# Fitting a nanobody around thioredoxin's active-site tryptophan

A tryptophan sits just ahead of the catalytic cysteines of thioredoxin, a small redox protein, offering its broad ring to a binder. Here a script swaps residues in a nanobody aimed at that site, and each mutant is compared with the best design so far, the incumbent. All structures and effects on binding come from computer predictions, not measurements.

Thioredoxin: MVLAITDQTFEEEVLKSTQPVLVDLWAPWCGPCRMVGPIIESLSEKNKGKFKFCKLNVDENQRIASSYNIMSIPTLMFFKDSKVVDMVVGAVPEEALQQKIDSLLS

Starting nanobody: QVQLQESGGGLVQAGGSLRLSCAASGRNYRIEGMGWYRQAPGKERELVATIIRSGSATYADSVRGRFTIARDNAKNTVYLQMNSLNPEDTAVYYCNAGVRGKSAPYVLLYWGQGTQVTVSS

Numbering runs sequentially along each chain, without an antibody scheme. The nanobody's CDR3 loop pairs its backbone with the target's M71, I73 and A91, and all three CDRs touch the tryptophan, W29. Framework residues meet the target's D59, Q62 and R63. Every swap is in the nanobody, and the residues it touches are thioredoxin's.

## CDR3 along the active site

What does R100Y do where arginine rests against P32? It is predicted to diminish binding. Tyrosine still meets P32, while elsewhere the nanobody's Y106 and V107 gain contacts and its W111 leaves Q62. These mixed changes offer no clear cause.

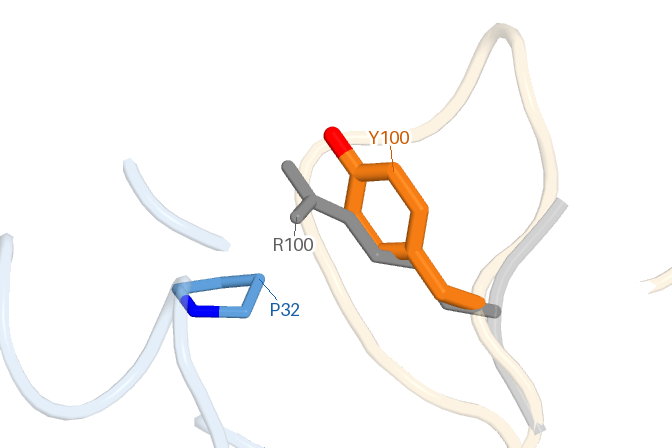
R100Y beside P32, with the old side chain gray, the new one orange and target residues blue. Only one of the repeated predictions is pictured each time, with dashes for its possible hydrogen bonds; a bond that most other predictions lack is treated as absent in the text.

How about L108R, replacing a leucine that only grazes M71 and S72? The calculation favors it, making it the incumbent. Arginine's contacts are just as faint, so they don't explain the gain, though a charged side chain may suit this edge better than a greasy one.

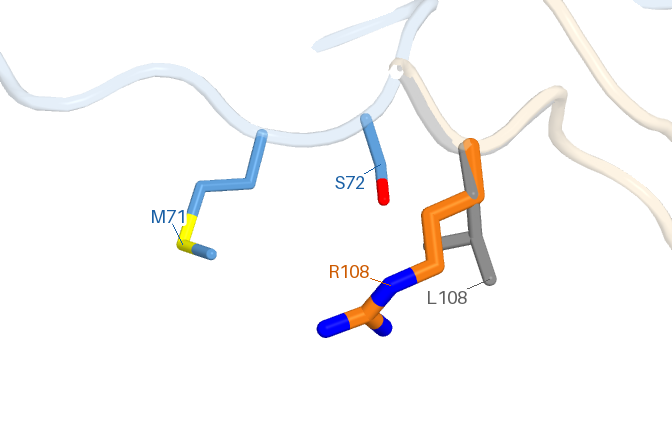
L108R with the target's M71 and S72.

What comes of V107I, where valine nestles against W29, C30 and P32 and shares a backbone hydrogen bond with I73? Binding is predicted to diminish. Isoleucine keeps the same partners, leaving the loss unexplained.

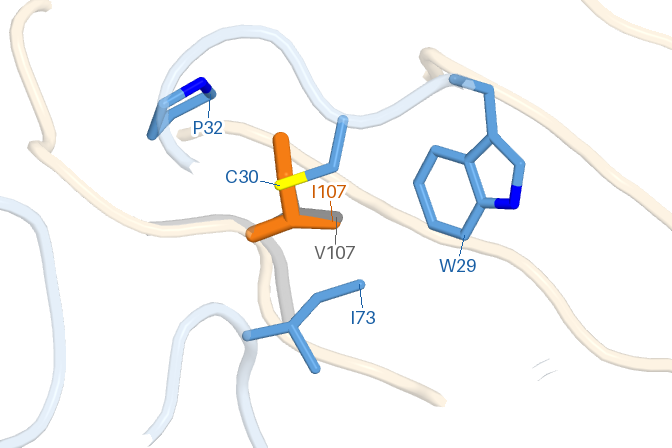
V107I among the target's W29, C30, P32 and I73.

And V107I together with I52T and P105N, where I52 touches W29 and P105 lies against A91, backbone to backbone? The trio is predicted to boost binding, and all three swaps carry forward. T52 and I107 keep their predecessors' partners, while R100 leaves P32. N105 adds contact with G90 and another hydrogen bond to A91's backbone. That bond plausibly helps, but no mutant isolates it.

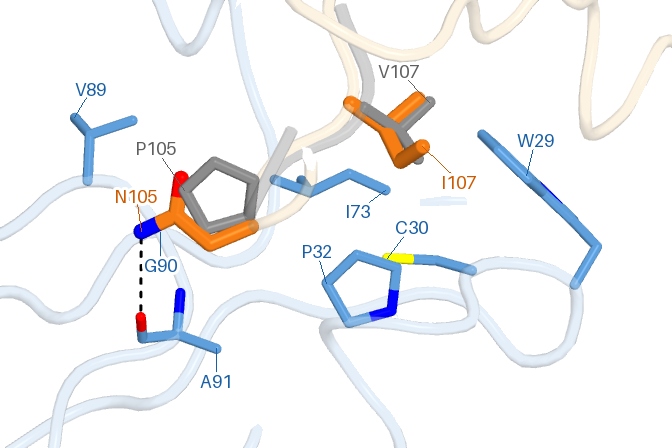
V107I and P105N with the target's W29, C30, P32, I73, G90 and A91.

What happens when Y106Q replaces the ring lying on V89? Predicted binding is about level, so tyrosine stays. Glutamine hydrogen-bonds to S72 instead, perhaps an even trade of nonpolar contact for polar.

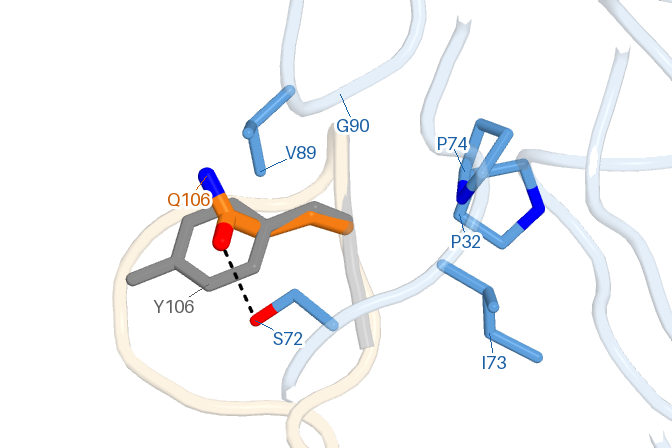
Y106Q near the target's S72, V89 and G90.

What about G98A, N105S and Y106A, at a glycine skimming W29, the asparagine on G90 and A91, and the tyrosine on V89? The calculation strongly disfavors them and finds no reliable pose. Trimming two neighboring side chains may loosen the loop, or the added methyl at 98 may crowd it.

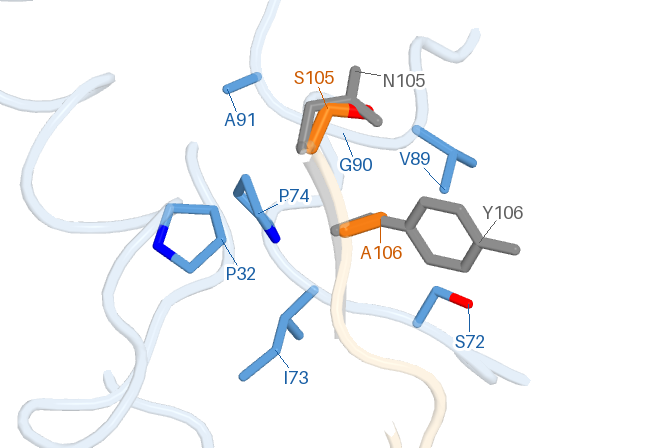
N105S and Y106A near the target's V89, G90 and A91.

## The surroundings of W29 and M71

How do E32L, I107V and R108Y fare, given that E32 and I107 both touch W29 and R108 brushes M71 and S72? They are predicted to diminish binding sharply. L32 hardly reaches W29, V107 trades C30 for side-chain contact with I73, and Y108 stays peripheral. Looser cover on W29 may contribute, as may losing the arginine.

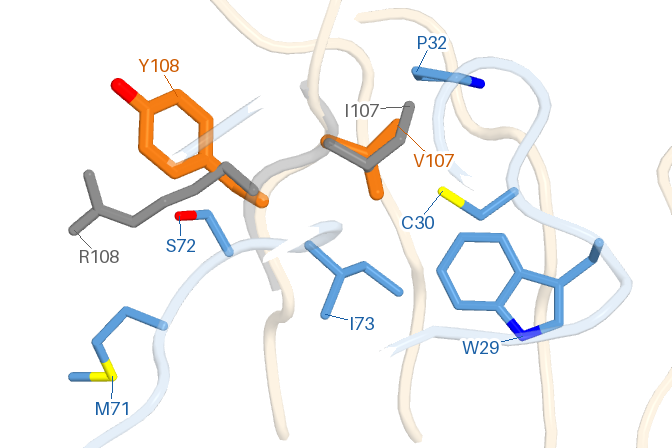
I107V and R108Y with the target's W29, P32, M71, S72 and I73.

Next come T50Y, Y106R and L109R: what follows when T50 barely meets D59, Y106 covers V89, and L109 sits among W29, M71 and I73, its backbone bonded to M71? The mutant is heavily disfavored by the calculation, with no trustworthy pose. A charge in the leucine's nonpolar niche is one suspect among three.

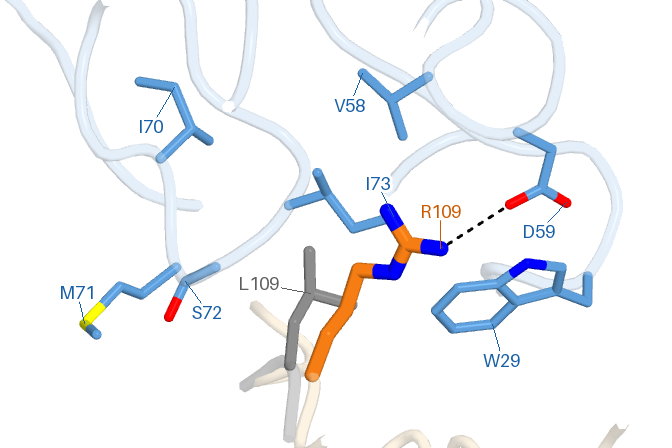
L109R near the target's W29, M71 and I73.

What if Y106R and L109F alter those same V89 and M71 contacts, while G33V replaces a glycine skirting W29? Predicted binding falls steeply, and the pose is again uncertain. Phenylalanine is nonpolar like leucine, so shape may matter too, though the other swaps could be responsible.

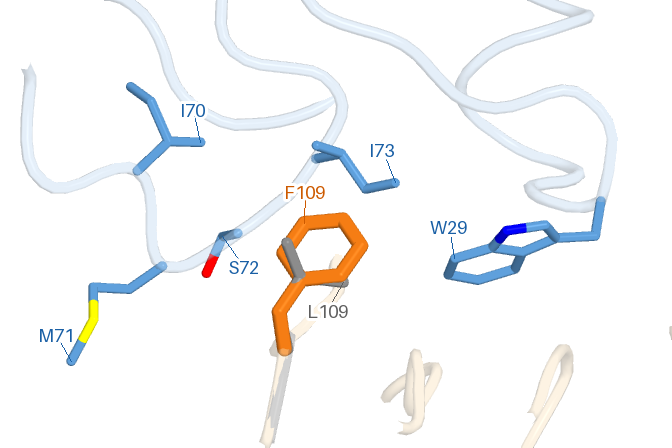
L109F laid onto the earlier design's pose, near the target's W29, M71 and I73.

How does the site take T52V, G98L and L109I, at two residues resting on W29 and a glycine just brushing it? The calculation disfavors them by a wide margin. L98 now presses on W29, but V52 scarcely touches it, and I109 and E32 lose it. The nanobody's Y37 and I107 also lose packing against D59 and C30, respectively. Bulk at 98 may displace its neighbors.

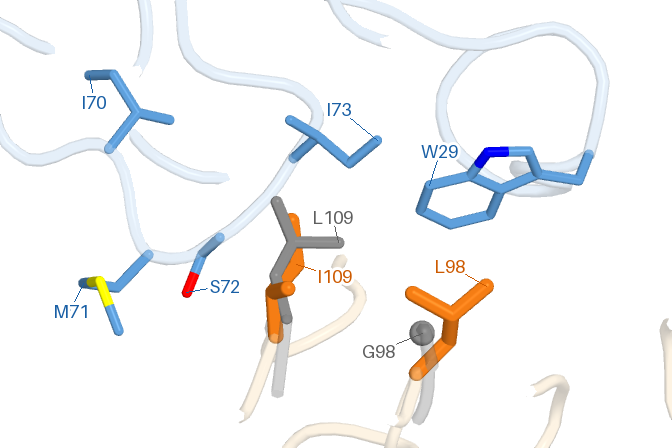
L109I and G98L with the target's W29, M71 and I73.

What of T50H, G98Y and R108E, replacing residues in light contact with D59, W29 and the M71–S72 pair, respectively? They are predicted to diminish binding greatly. H50 and Y98 both reach W29, and Y98 also touches A27 and hydrogen-bonds to D59, while E108 stays marginal. Yet the nanobody's E32, I107 and L109 all lose W29, suggesting that new contacts have displaced more useful ones.

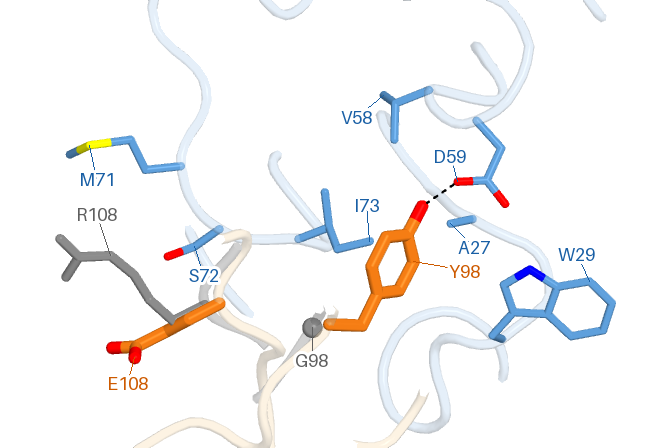
G98Y and R108E with the target's A27, W29, D59, M71 and S72.

## From P32 to A91

What does I107F make of isoleucine's seat on W29, C30 and P32? The calculation disfavors it. The backbone bond to I73 survives and Y37 gains a bond to D59's backbone, but the C30 contact goes. A flat ring may fit this spot less closely.

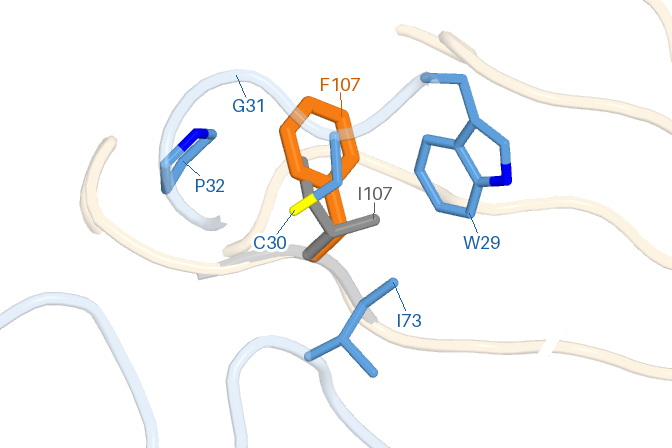
I107F beside the target's W29, C30, P32 and I73.

How do I31V, R53Y and Y106D compare, when only Y106, on V89, has a steady partner? Binding is predicted to diminish. V31 and Y53 remain out of contact, and D106 hydrogen-bonds to S72. Glutamine made that bond without penalty, so aspartate's charge or shorter reach may matter, as may the other swaps.

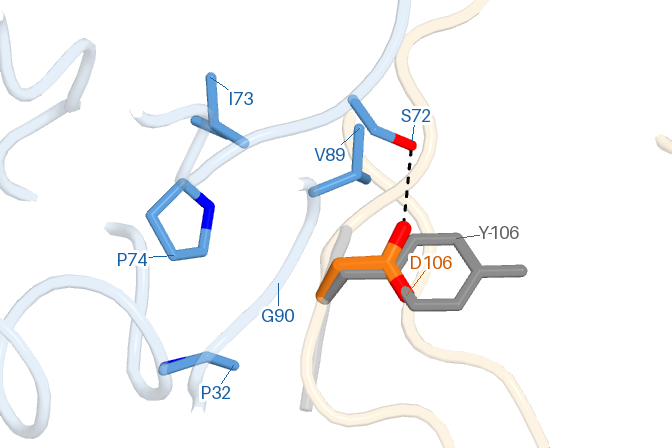
Y106D near the target's S72 and V89.

What about G55M and R100L, at positions now without steady contacts, plus Y106H at V89? The calculation sees little change, and the incumbent stays. M55 finds no partner, L100 settles on P32, and H106 only skims its surroundings. A gain and a loss may cancel.

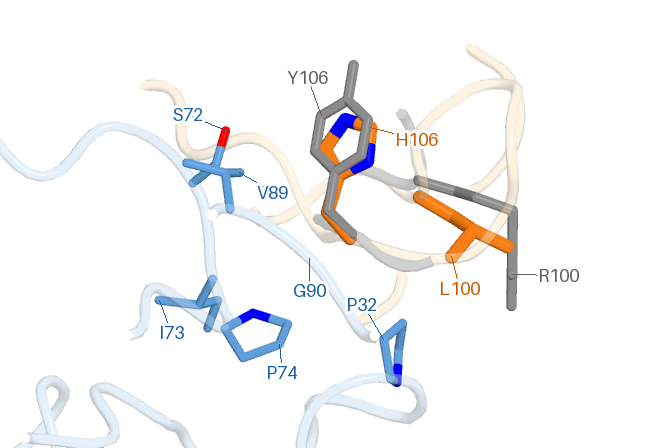
Y106H and R100L near the target's P32, S72 and V89.

Where do Y106R, I107M and R108D lead, changing the residues on V89, against W29, C30 and P32, and beside S72? This mutant is disfavored by the calculation. R106 makes only glancing contacts, M107 keeps isoleucine's partners, and D108 hydrogen-bonds to S72, while E32 loses W29. The new bond apparently cannot offset the other changes.

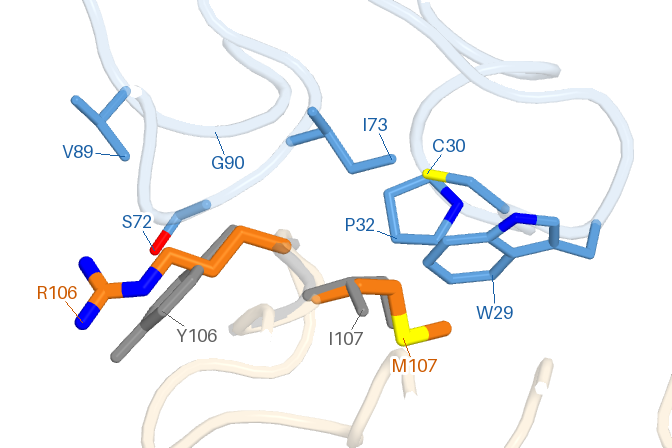
I107M and Y106R with the target's W29, C30, P32 and V89.

## The D59 side and the A91 edge

What results from E32G, T50D and N105W, at residues touching W29, grazing D59 and bonding to A91? A large drop in binding is predicted, with no dependable pose. Aspartate might repel D59, tryptophan might crowd the A91 edge, and glycine gives up a side chain that met W29.

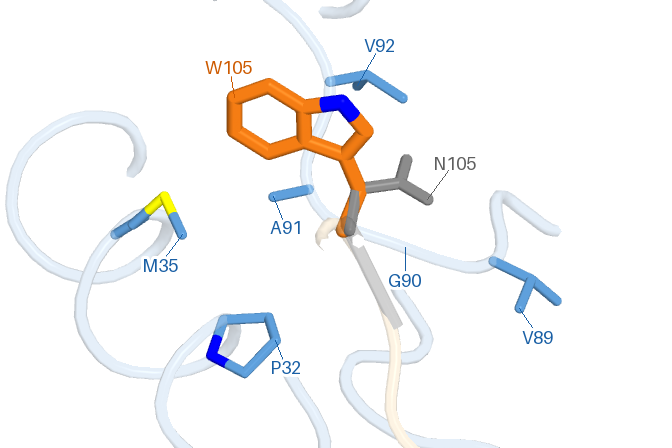
N105W near the target's G90, A91 and V92.

And T50N, A104D and N105S, where T50 brushes D59, A104 brushes P32, and N105 grips G90 and A91? Predicted binding holds roughly steady, so none is kept. S105 retains the backbone pairing but loses G90 and the extra bond to A91, and D104 stays marginal. N50's new hydrogen bond to D59 and R100's return to P32 may compensate.

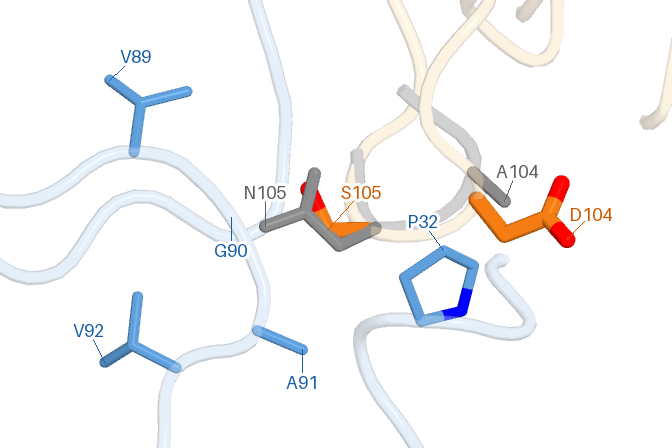
N105S and A104D near the target's P32, G90 and A91.

What does G33K do in place of the glycine at the fringe of W29? It is predicted to boost binding and becomes the incumbent. Lysine lies against W29 and forms a salt bridge with D59, although T52 leaves W29 and Y37 stops packing on D59. The likely reason is a double fit, with a hydrocarbon stem for the ring and a positive tip for the acid.

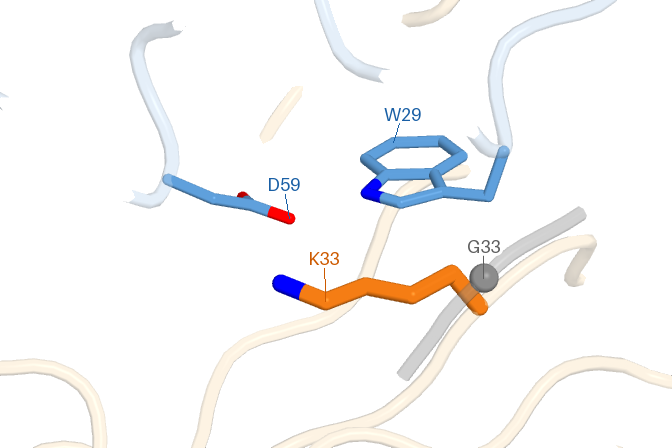
G33K with the target's W29 and D59.

## What thioredoxin asks of a binder

The best design carries G33K, I52T, P105N, V107I and L108R. The calculation strongly favors it over the start and models its interface confidently.

Final nanobody: QVQLQESGGGLVQAGGSLRLSCAASGRNYRIEKMGWYRQAPGKERELVATITRSGSATYADSVRGRFTIARDNAKNTVYLQMNSLNPEDTAVYYCNAGVRGKSANYIRLYWGQGTQVTVSS

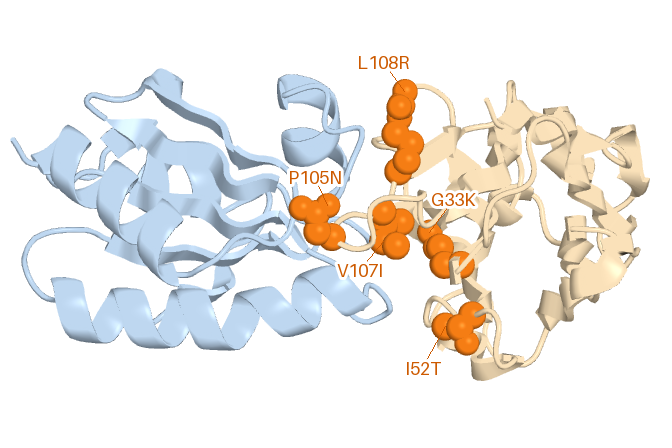
The final complex, with thioredoxin pale blue, the nanobody pale orange and side chains that differ from the start as orange spheres.

The predictions favor a CDR3 whose backbone pairs with the target's A91, I73 and M71 through positions 105, 107 and 109. They favor a small polar residue at 105, a branched aliphatic one at 107 and leucine at 109, the last two sharing W29. Lysine at 33 serves both W29 and D59, and arginine beats leucine at 108. The framework's Y37, E44, R45 and W111, never varied, complete the interface at D59, Q62 and R63.

Position 106 accepts glutamine as well as tyrosine. Phenylalanine at 107 is disfavored, and so is every mutant that enlarges G98 or replaces L109, although those swaps always come with others. Above all, the predictions favor adding contacts to W29 without dislodging the CDR3 residues already there.